Interviewer: The target is a group 2 family glycosyl transferase from Bacillaceae, with this sequence: MKTRIERTEEVVDQLPLVSVLIPTYNRPRFFEEALCSVLEQTYPNIEIIVGDDSTNDETEKVLQKYLCDHSNIIYIKNSSTLGQFENALMLFHEANGEYINFFNG

The starting nanobody, numbered sequentially along its chain, is: QVQLQESGGGLVQPGGSLRLSCAASGRNARPGLLGWFRQAPGKGREFVASIRKSGSYIDYTDSVKGRFTISRDNAKNTMYLQMNNLKPEDTATYYCARANIVRLDGDEEDYTHWGQGTQVTVSS

In silico complex, binder last:
Amino acid sequence: MKTRIERTEEVVDQLPLVSVLIPTYNRPRFFEEALCSVLEQTYPNIEIIVGDDSTNDETEKVLQKYLCDHSNIIYIKNSSTLGQFENALMLFHEANGEYINFFNG
Amino acid sequence: QVQLQESGGGLVQPGGSLRLSCAASGRNARPGLLGWFRQAPGKGREFVASIRKSGSYIDYTDSVKGRFTISRDNAKNTMYLQMNNLKPEDTATYYCARANIVRLDGDEEDYTHWGQGTQVTVSS
């Protein structure tokens, strides 16, 4: 059996993309818990799209710690608070995956 | 691990047109925000245009508005810059770049991955 690194690189290119969508609003601690839970997943072909409806920069500050090591995270700061439904709709529109998973932060 | 490759540069007369391409490859090649930058000899790198994956946020530097059009083909992970009515001051090395942070007032520091560049020369 090939090493996990070799198998992961080859298998990732062949697996369906999953979009994990994380809407969040003024809850940086809960957002970080949600993000960490997603990062613990073993499925290799994922993109993580964060839709930040927050009224301050605290969620972005939390996310900065992860951006260097996780190039599959996309962070979208909404220019004004969209509300739960519209934020989720925006995230769905941005998703590239064959499968979609919403993960509230 | 994301790799960006520009193509389509060349020598063109003033008033001519070129179309640049930026192909993204590698693991996690599906970008949130793509941009074009350019650098003339002896000058700093300057922003030209940017586009979000959805196509809903397009921005241009003032000197190219109405002449340059940015677009993307998400299925091919490829971004394009159509450059019309080219002028000698457009002569530069053009770079594509990728950012994972999408905001209206973003700057060069948000872009984490860069291509090698393609030369555009506009001369009579």

Designer: All structures and all gains or losses in binding here are computed, with no measurement to confirm them.

Interviewer: What happens with Ile58 to Thr and Asn100 to Arg in the nanobody?

Designer: Ile58, in CDR2, has no steady target contact. Asn100, in CDR3, packs against the target's Ile73, hydrogen-bonds to its backbone, and pairs backbone to backbone with Tyr75. The mutations are predicted to be harmless but no improvement, so the starting design remains the parent, the best so far. Arg100 keeps the pairing and reaches the backbone of Leu67 and His70, while Thr58 stays unengaged. The binder's Ser54 loses its hydrogen bond to the target's Glu94, perhaps offsetting any gain.

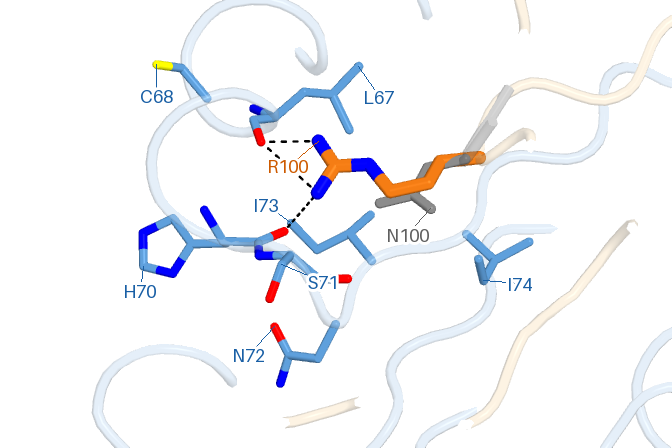
Asn100 to Arg near the target's Leu67, His70 and Ile73, with the old side chain gray, the new one orange and target residues blue. Each close-up shows one of several predicted models, with close polar atoms joined by dashes; some don't hold up in repeat predictions, and the text doesn't count them.

Interviewer: And Arg52 to His with Asn100 to Trp?

Designer: Arg52, in CDR2, forms a salt bridge with the target's Glu94, and Asn100 holds Ile73. This design underperforms in silico, with no reliable binding pose. Histidine is shorter and mostly uncharged, and tryptophan is bulky, so either could be responsible.

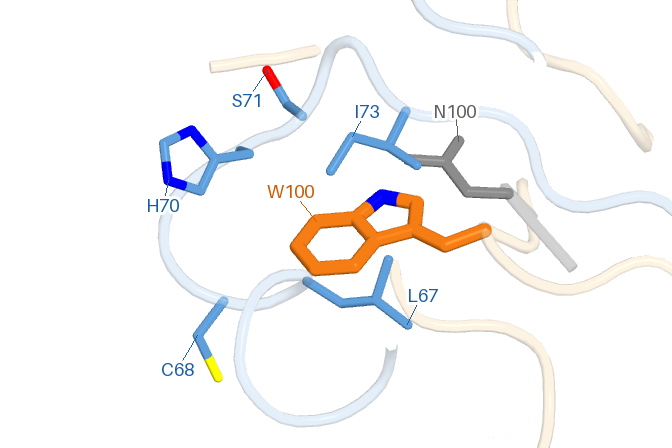
Asn100 to Trp beside the target's Leu67, His70 and Ile73.

Interviewer: What about Gly32 to Asp with Asn100 to Ser?

Designer: Gly32, in CDR1, only grazes the target's Ile74, while Asn100 bonds to Ile73. The pair is predicted to be harmful, and the placement becomes uncertain. Aspartate may put a charge against a hydrophobic side chain, and serine may fall short of the target's backbone.

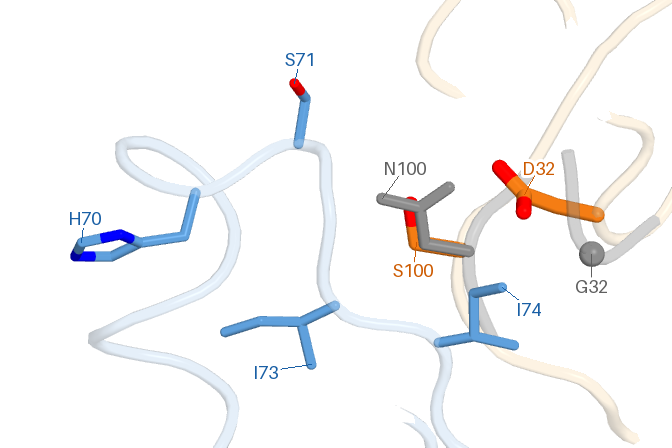
Asn100 to Ser and Gly32 to Asp, with the target's Ser71, Ile73 and Ile74.

Interviewer: Suppose Arg52 to Trp comes with Asn100 to Gly?

Designer: These are again the partners of Glu94 and Ile73. The design underperforms in silico and has no dependable pose. Tryptophan cannot form the salt bridge, and glycine has no side chain to bond with, though their effects cannot be separated.

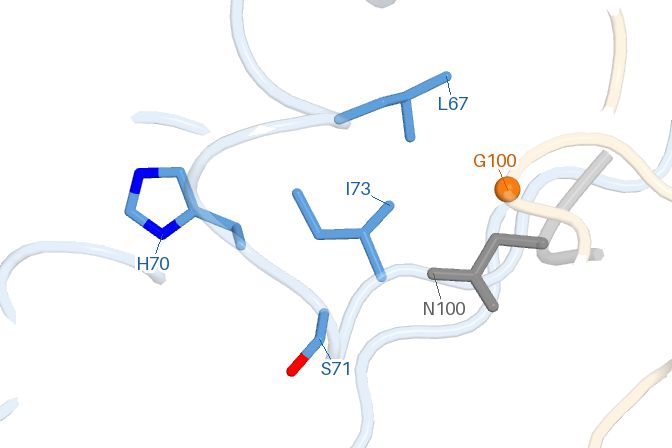
Asn100 to Gly near the target's Ser71 and Ile73.

Interviewer: How does Asn100 to Phe fare alone?

Designer: It replaces the amide that bonds to Ile73, and is predicted to be harmful. No convincing pose emerges. With only one mutation, the loss belongs to this position, which probably needs a side chain able to donate hydrogen bonds to the target's backbone.

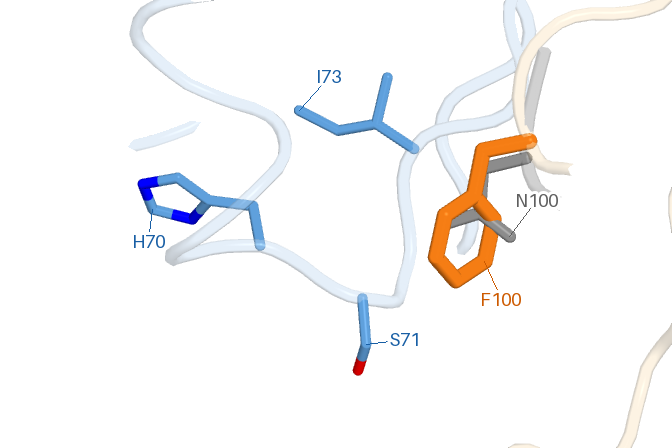
Asn100 to Phe beside the target's His70, Ser71 and Ile73.

Interviewer: What of Arg27 to Asn and Asn28 to Thr, in CDR1?

Designer: Arg27 rests on the target's Val12, and Asn28 on its Asn72. In silico the design underperforms, without a trustworthy pose. Shortening residue 27 and branching residue 28 may loosen this loop's hold.

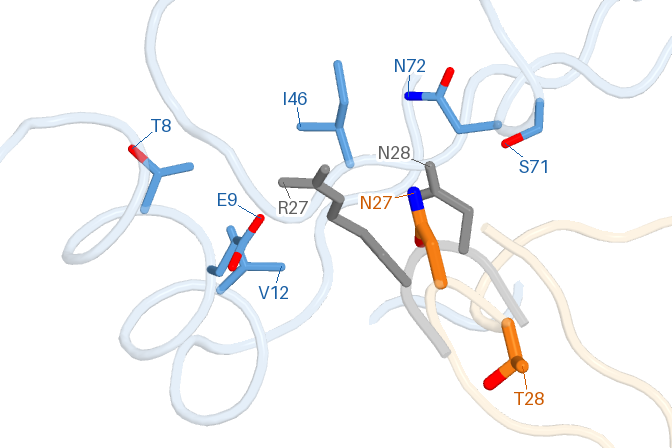
Arg27 to Asn and Asn28 to Thr, laid onto the parent's pose near the target's Val12 and Asn72.

Interviewer: And Arg98 to Tyr with Asn100 to Pro?

Designer: These CDR3 residues hydrogen-bond to the backbone of the target's Ser71 and Ile73, respectively. Replacing them is predicted to be harmful, and leaves the pose unresolved. Proline lacks a backbone NH and could disrupt the pairing with Tyr75, while tyrosine may not reproduce arginine's bond.

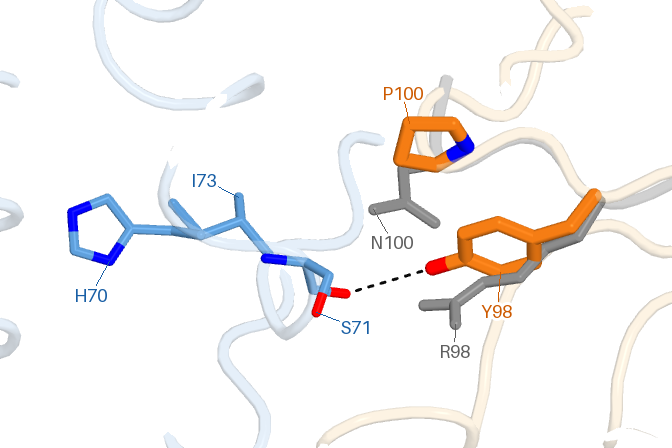
Asn100 to Pro and Arg98 to Tyr near the target's Ser71 and Ile73.

Interviewer: What do Ser54 to Asn and Ile101 to Ala do?

Designer: Ser54, in CDR2, bonds to Glu94, and Ile101, in CDR3, lies against the target's Leu67 and Tyr75. The design underperforms in silico and cannot be placed with confidence. Alanine plausibly leaves that hydrophobic patch uncovered, though Asn54 may contribute.

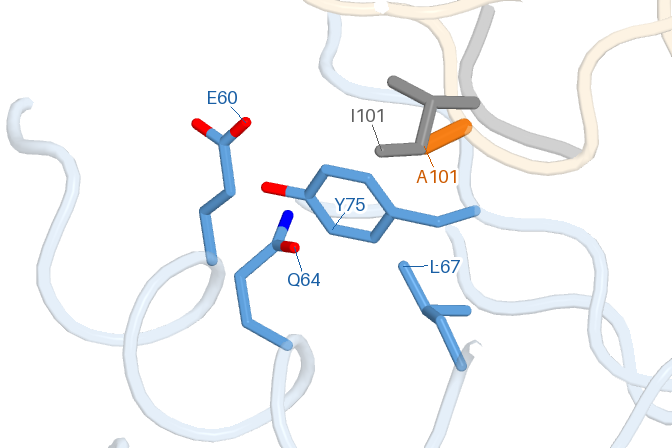
Ile101 to Ala beside the target's Leu67 and Tyr75.

Interviewer: How about Leu104 to Asp?

Designer: Leu104, in CDR3, leans on the target's Ser79. The mutation is predicted to be helpful by a large margin, and this design becomes the parent. Aspartate keeps the contact and adds a hydrogen bond, so a polar acceptor seems to suit this serine better than a hydrocarbon does.

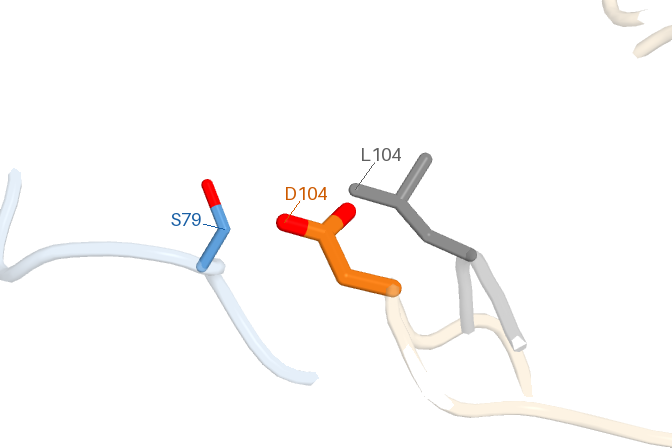
Leu104 to Asp next to the target's Ser79.

Interviewer: On that parent, what about Arg30 to Asn with Asn100 to Arg?

Designer: Arg30, in CDR1, touches the target's Asn96, and Asn100 here bonds to the backbone of Ser71 and Ile73. The design outperforms its parent in silico, and both mutations carry forward. Asn30 hydrogen-bonds to the target's Glu47. Arg100 bonds to the backbone of Leu67 and His70 and packs along Leu67, Ser71 and Ile74. Its reach may help, but it brought no net gain in its earlier pairing, so it cannot take sole credit.

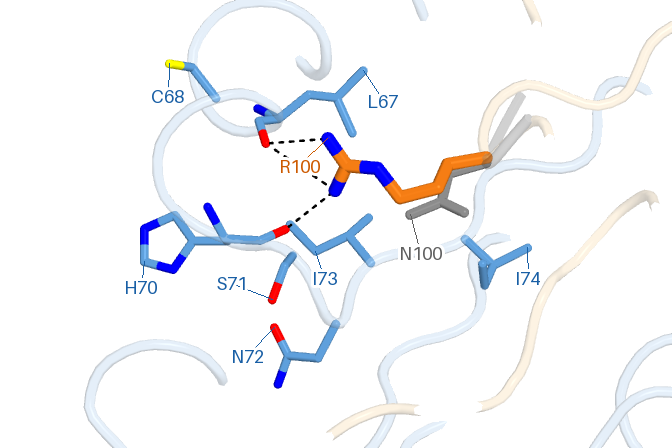
Asn100 to Arg among the target's Leu67, His70, Ser71 and Ile74.

Interviewer: And Pro31 to Leu with Asp105 to Ser?

Designer: Pro31, in CDR1, just brushes Ile74, and Asp105, in CDR3, has no lasting contact. Together the mutations are predicted to be helpful, giving a new parent. Leu31 settles against the target's Glu47, Asn72 and Ile74. Arg100 gains a bond to the Ile73 backbone, while Asn30 loses its bond to Glu47. Leucine's added packing is the likelier cause, although the unengaged Ser105 could act indirectly.

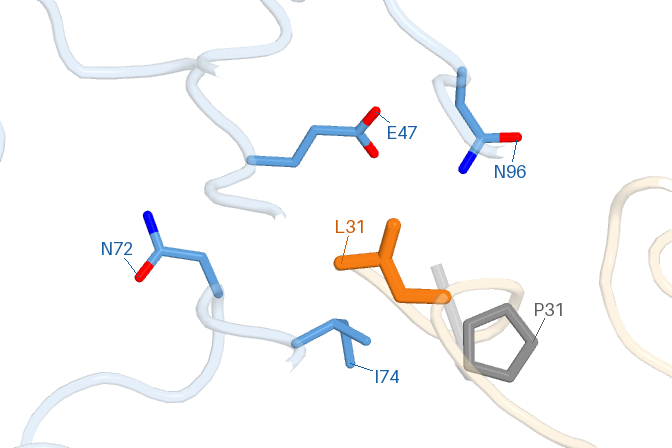
Pro31 to Leu beside the target's Glu47, Asn72 and Ile74.

Interviewer: What follows from Tyr57 to Arg and Arg100 to Thr?

Designer: Tyr57, in CDR2, covers the target's Met90, and Arg100 bonds to the backbone of Leu67, His70 and Ile73. This design underperforms in silico. Arg57 finds no steady partner. Thr100 keeps the Tyr75 pairing and touches Ile74, but seems too short for arginine's hydrogen bonds. Either loss could matter.

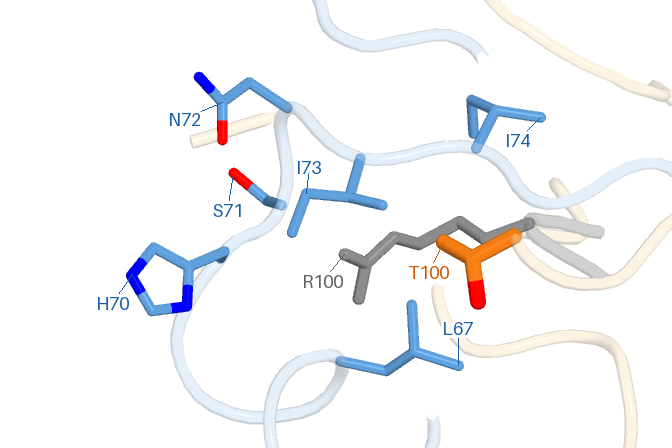
Arg100 to Thr near the target's Leu67, His70, Ile73 and Ile74.

Interviewer: And Leu31 to Phe?

Designer: Leu31 sits against Glu47, Asn72 and Ile74. The swap is predicted to be harmful. Phenylalanine loses Asn72, and the binder's Lys53 and Ser54 lose contacts along the target's His93 to Ala95. The rigid ring may nudge CDR2 out of place.

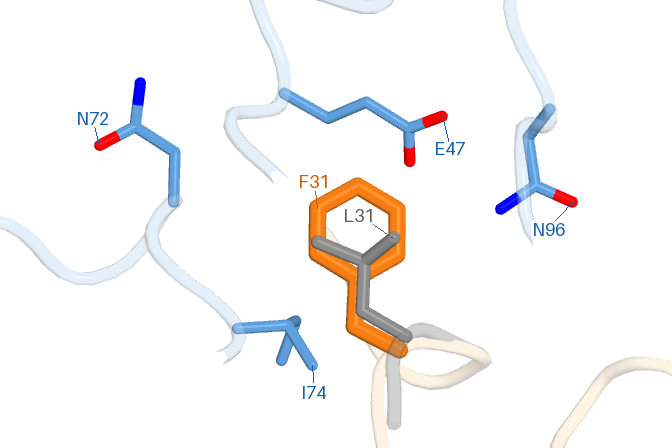
Leu31 to Phe beside the target's Glu47, Asn72 and Ile74.

Interviewer: What about Arg52 to Lys with Asp104 to Asn?

Designer: In this parent Arg52 packs against Glu94, and Asp104 bonds to Ser79. The design underperforms badly in silico. Lys52 still touches Glu94, but Asn104 loses hold of Ser79. That suggests the carboxylate matters, although lysine may share the blame.

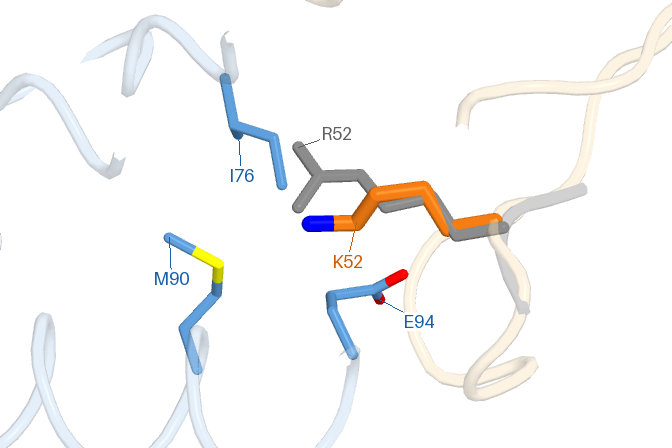
Arg52 to Lys near the target's Ile76, Met90 and Glu94.

Interviewer: How do Asn28 to Tyr and Glu109 to Gly fare?

Designer: Asn28 touches Asn72, while Glu109, in CDR3, has no steady partner. The design outperforms the parent in silico and replaces it. Tyr28 keeps Asn72, adds packing on Glu47 and hydrogen-bonds to the backbone of the target's Ile46. Gly109 stays unengaged, and Asp104 loses its packing on Ser79. A ring with a polar tip plausibly suits this surface, though the mutations are not tested apart.

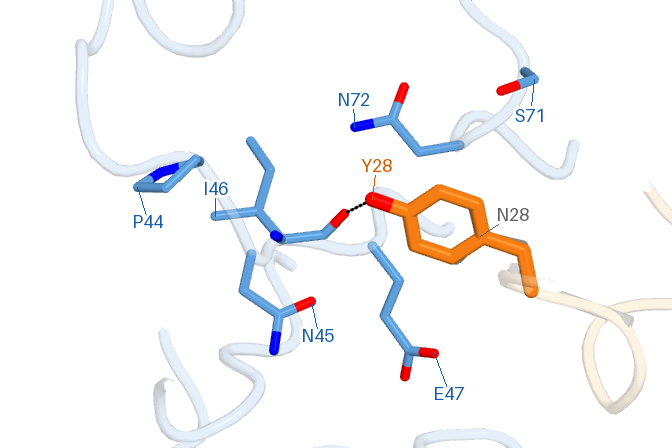
Asn28 to Tyr among the target's Ile46, Glu47 and Asn72.

Interviewer: And Tyr28 to Thr with Val102 to Phe?

Designer: Tyr28 spans Ile46, Glu47 and Asn72. Val102, in CDR3, pairs with the backbone of the target's Tyr75 and Lys77 and packs against Ile76. The combination is predicted to be very harmful. Thr28 retains only Asn72. Phe102 keeps valine's contacts, but the binder's Arg27 loses a bond to Asn45, and Arg100 its packing on Leu67. Lost reach at 28 and extra bulk at 102 could both contribute.

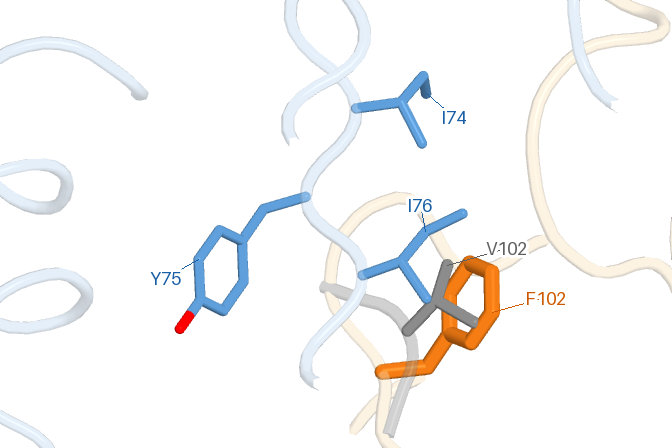
Val102 to Phe beside the target's Ile74, Tyr75 and Ile76.

Interviewer: What happens with Gly32 to Ser and Arg52 to Lys?

Designer: Gly32 skims Ile74, and Arg52 lies against Glu94. In silico, the design underperforms by a wide margin. Both replacements keep those contacts, and only Ser54's backbone bond to Glu94 disappears, so the contacts explain little of the drop.

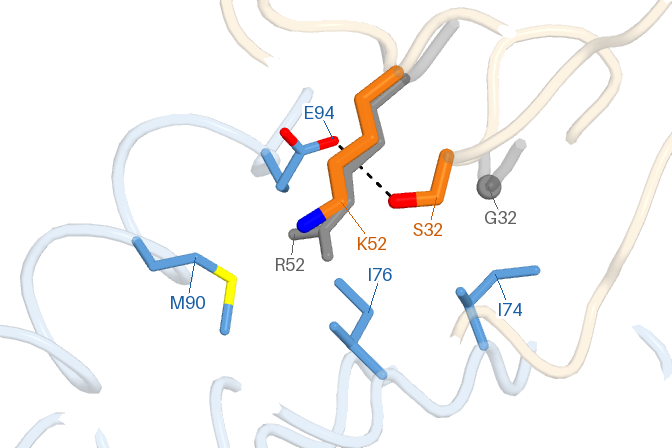
Arg52 to Lys and Gly32 to Ser, with the target's Ile74 and Glu94.

Interviewer: And Leu31 to Tyr with Arg98 to Glu?

Designer: Leu31 now packs against the target's Glu47, Ile49 and Ile74, while Arg98 hardly reaches Ile74. These mutations are predicted to be strongly harmful. Tyr31 only grazes Ile74, Glu98 has no steady contact, and CDR2 loses contacts with His93 and Glu94. That echoes Phe31, suggesting rings fit poorly here, though the charge reversal may also cost.

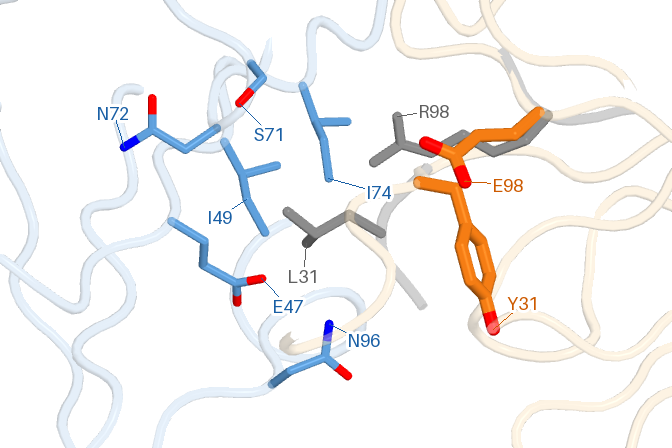
Leu31 to Tyr and Arg98 to Glu near the target's Glu47, Ile49 and Ile74.

Interviewer: What about Val102 to Thr?

Designer: Val102 pairs with Tyr75 and Lys77 and rests on Ile76. The design underperforms severely in silico. Threonine keeps all those contacts, and Arg52 even gains one with Ile76. The shapes are similar, so the likely cost is burying a hydroxyl against a hydrophobic residue.

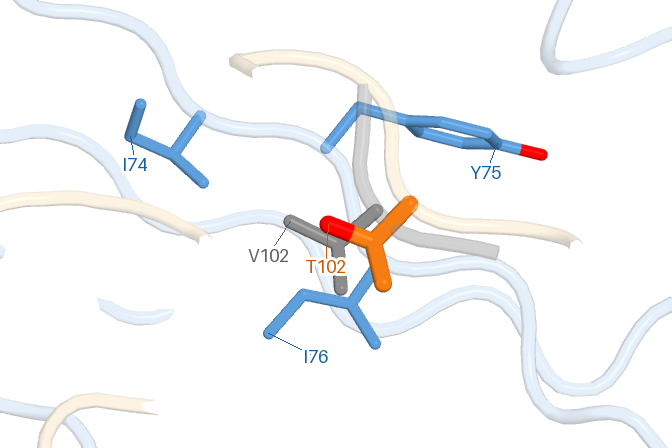
Val102 to Thr beside the target's Tyr75 and Ile76.

Interviewer: Which design is best overall?

Designer: The one carrying Tyr28, Asn30, Leu31, Arg100, Asp104, Ser105 and Gly109. It far outperforms the start in silico, with a confidently modelled interface: QVQLQESGGGLVQPGGSLRLSCAASGRYANLGLLGWFRQAPGKGREFVASIRKSGSYIDYTDSVKGRFTISRDNAKNTMYLQMNNLKPEDTATYYCARARIVRDSGDEGDYTHWGQGTQVTVSS

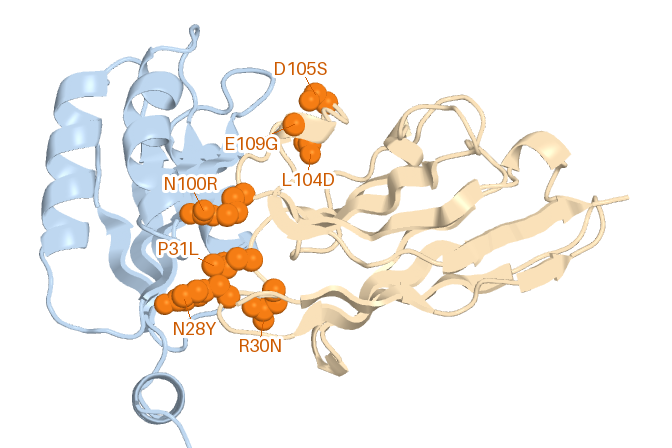
The final complex, with the target pale blue, the binder pale orange and side chains that differ from the start as orange spheres.

Interviewer: What does this target want from a binder?

Designer: The predictions favor a CDR3 that pairs with the target's strand at Tyr75 and Lys77. Along it, they favor a long hydrogen-bond donor at 100, isoleucine at 101 over Leu67 and Tyr75, a compact nonpolar valine at 102 against Ile76, and Arg103 in a salt bridge with Glu60. Aspartate at 104 gives the clearest single predicted gain, though Ser79 is not among the final design's main contacts.

In CDR1, they favor Arg27 reaching the target's Val12, Asp13 and Asn45, tyrosine at 28 by Ile46 and Glu47, and leucine at 31 over Ile49 and Ile74. In CDR2, Arg52, Lys53 and Ser54 hold the stretch around Glu94, and Tyr57 covers Met90.

The predictions argue against aromatic rings at 31, phenylalanine at 100 and threonine at 102. Short side chains at 100 and replacements of Gly32 or Arg52 also fare poorly, but always alongside another mutation, so those cautions are less certain.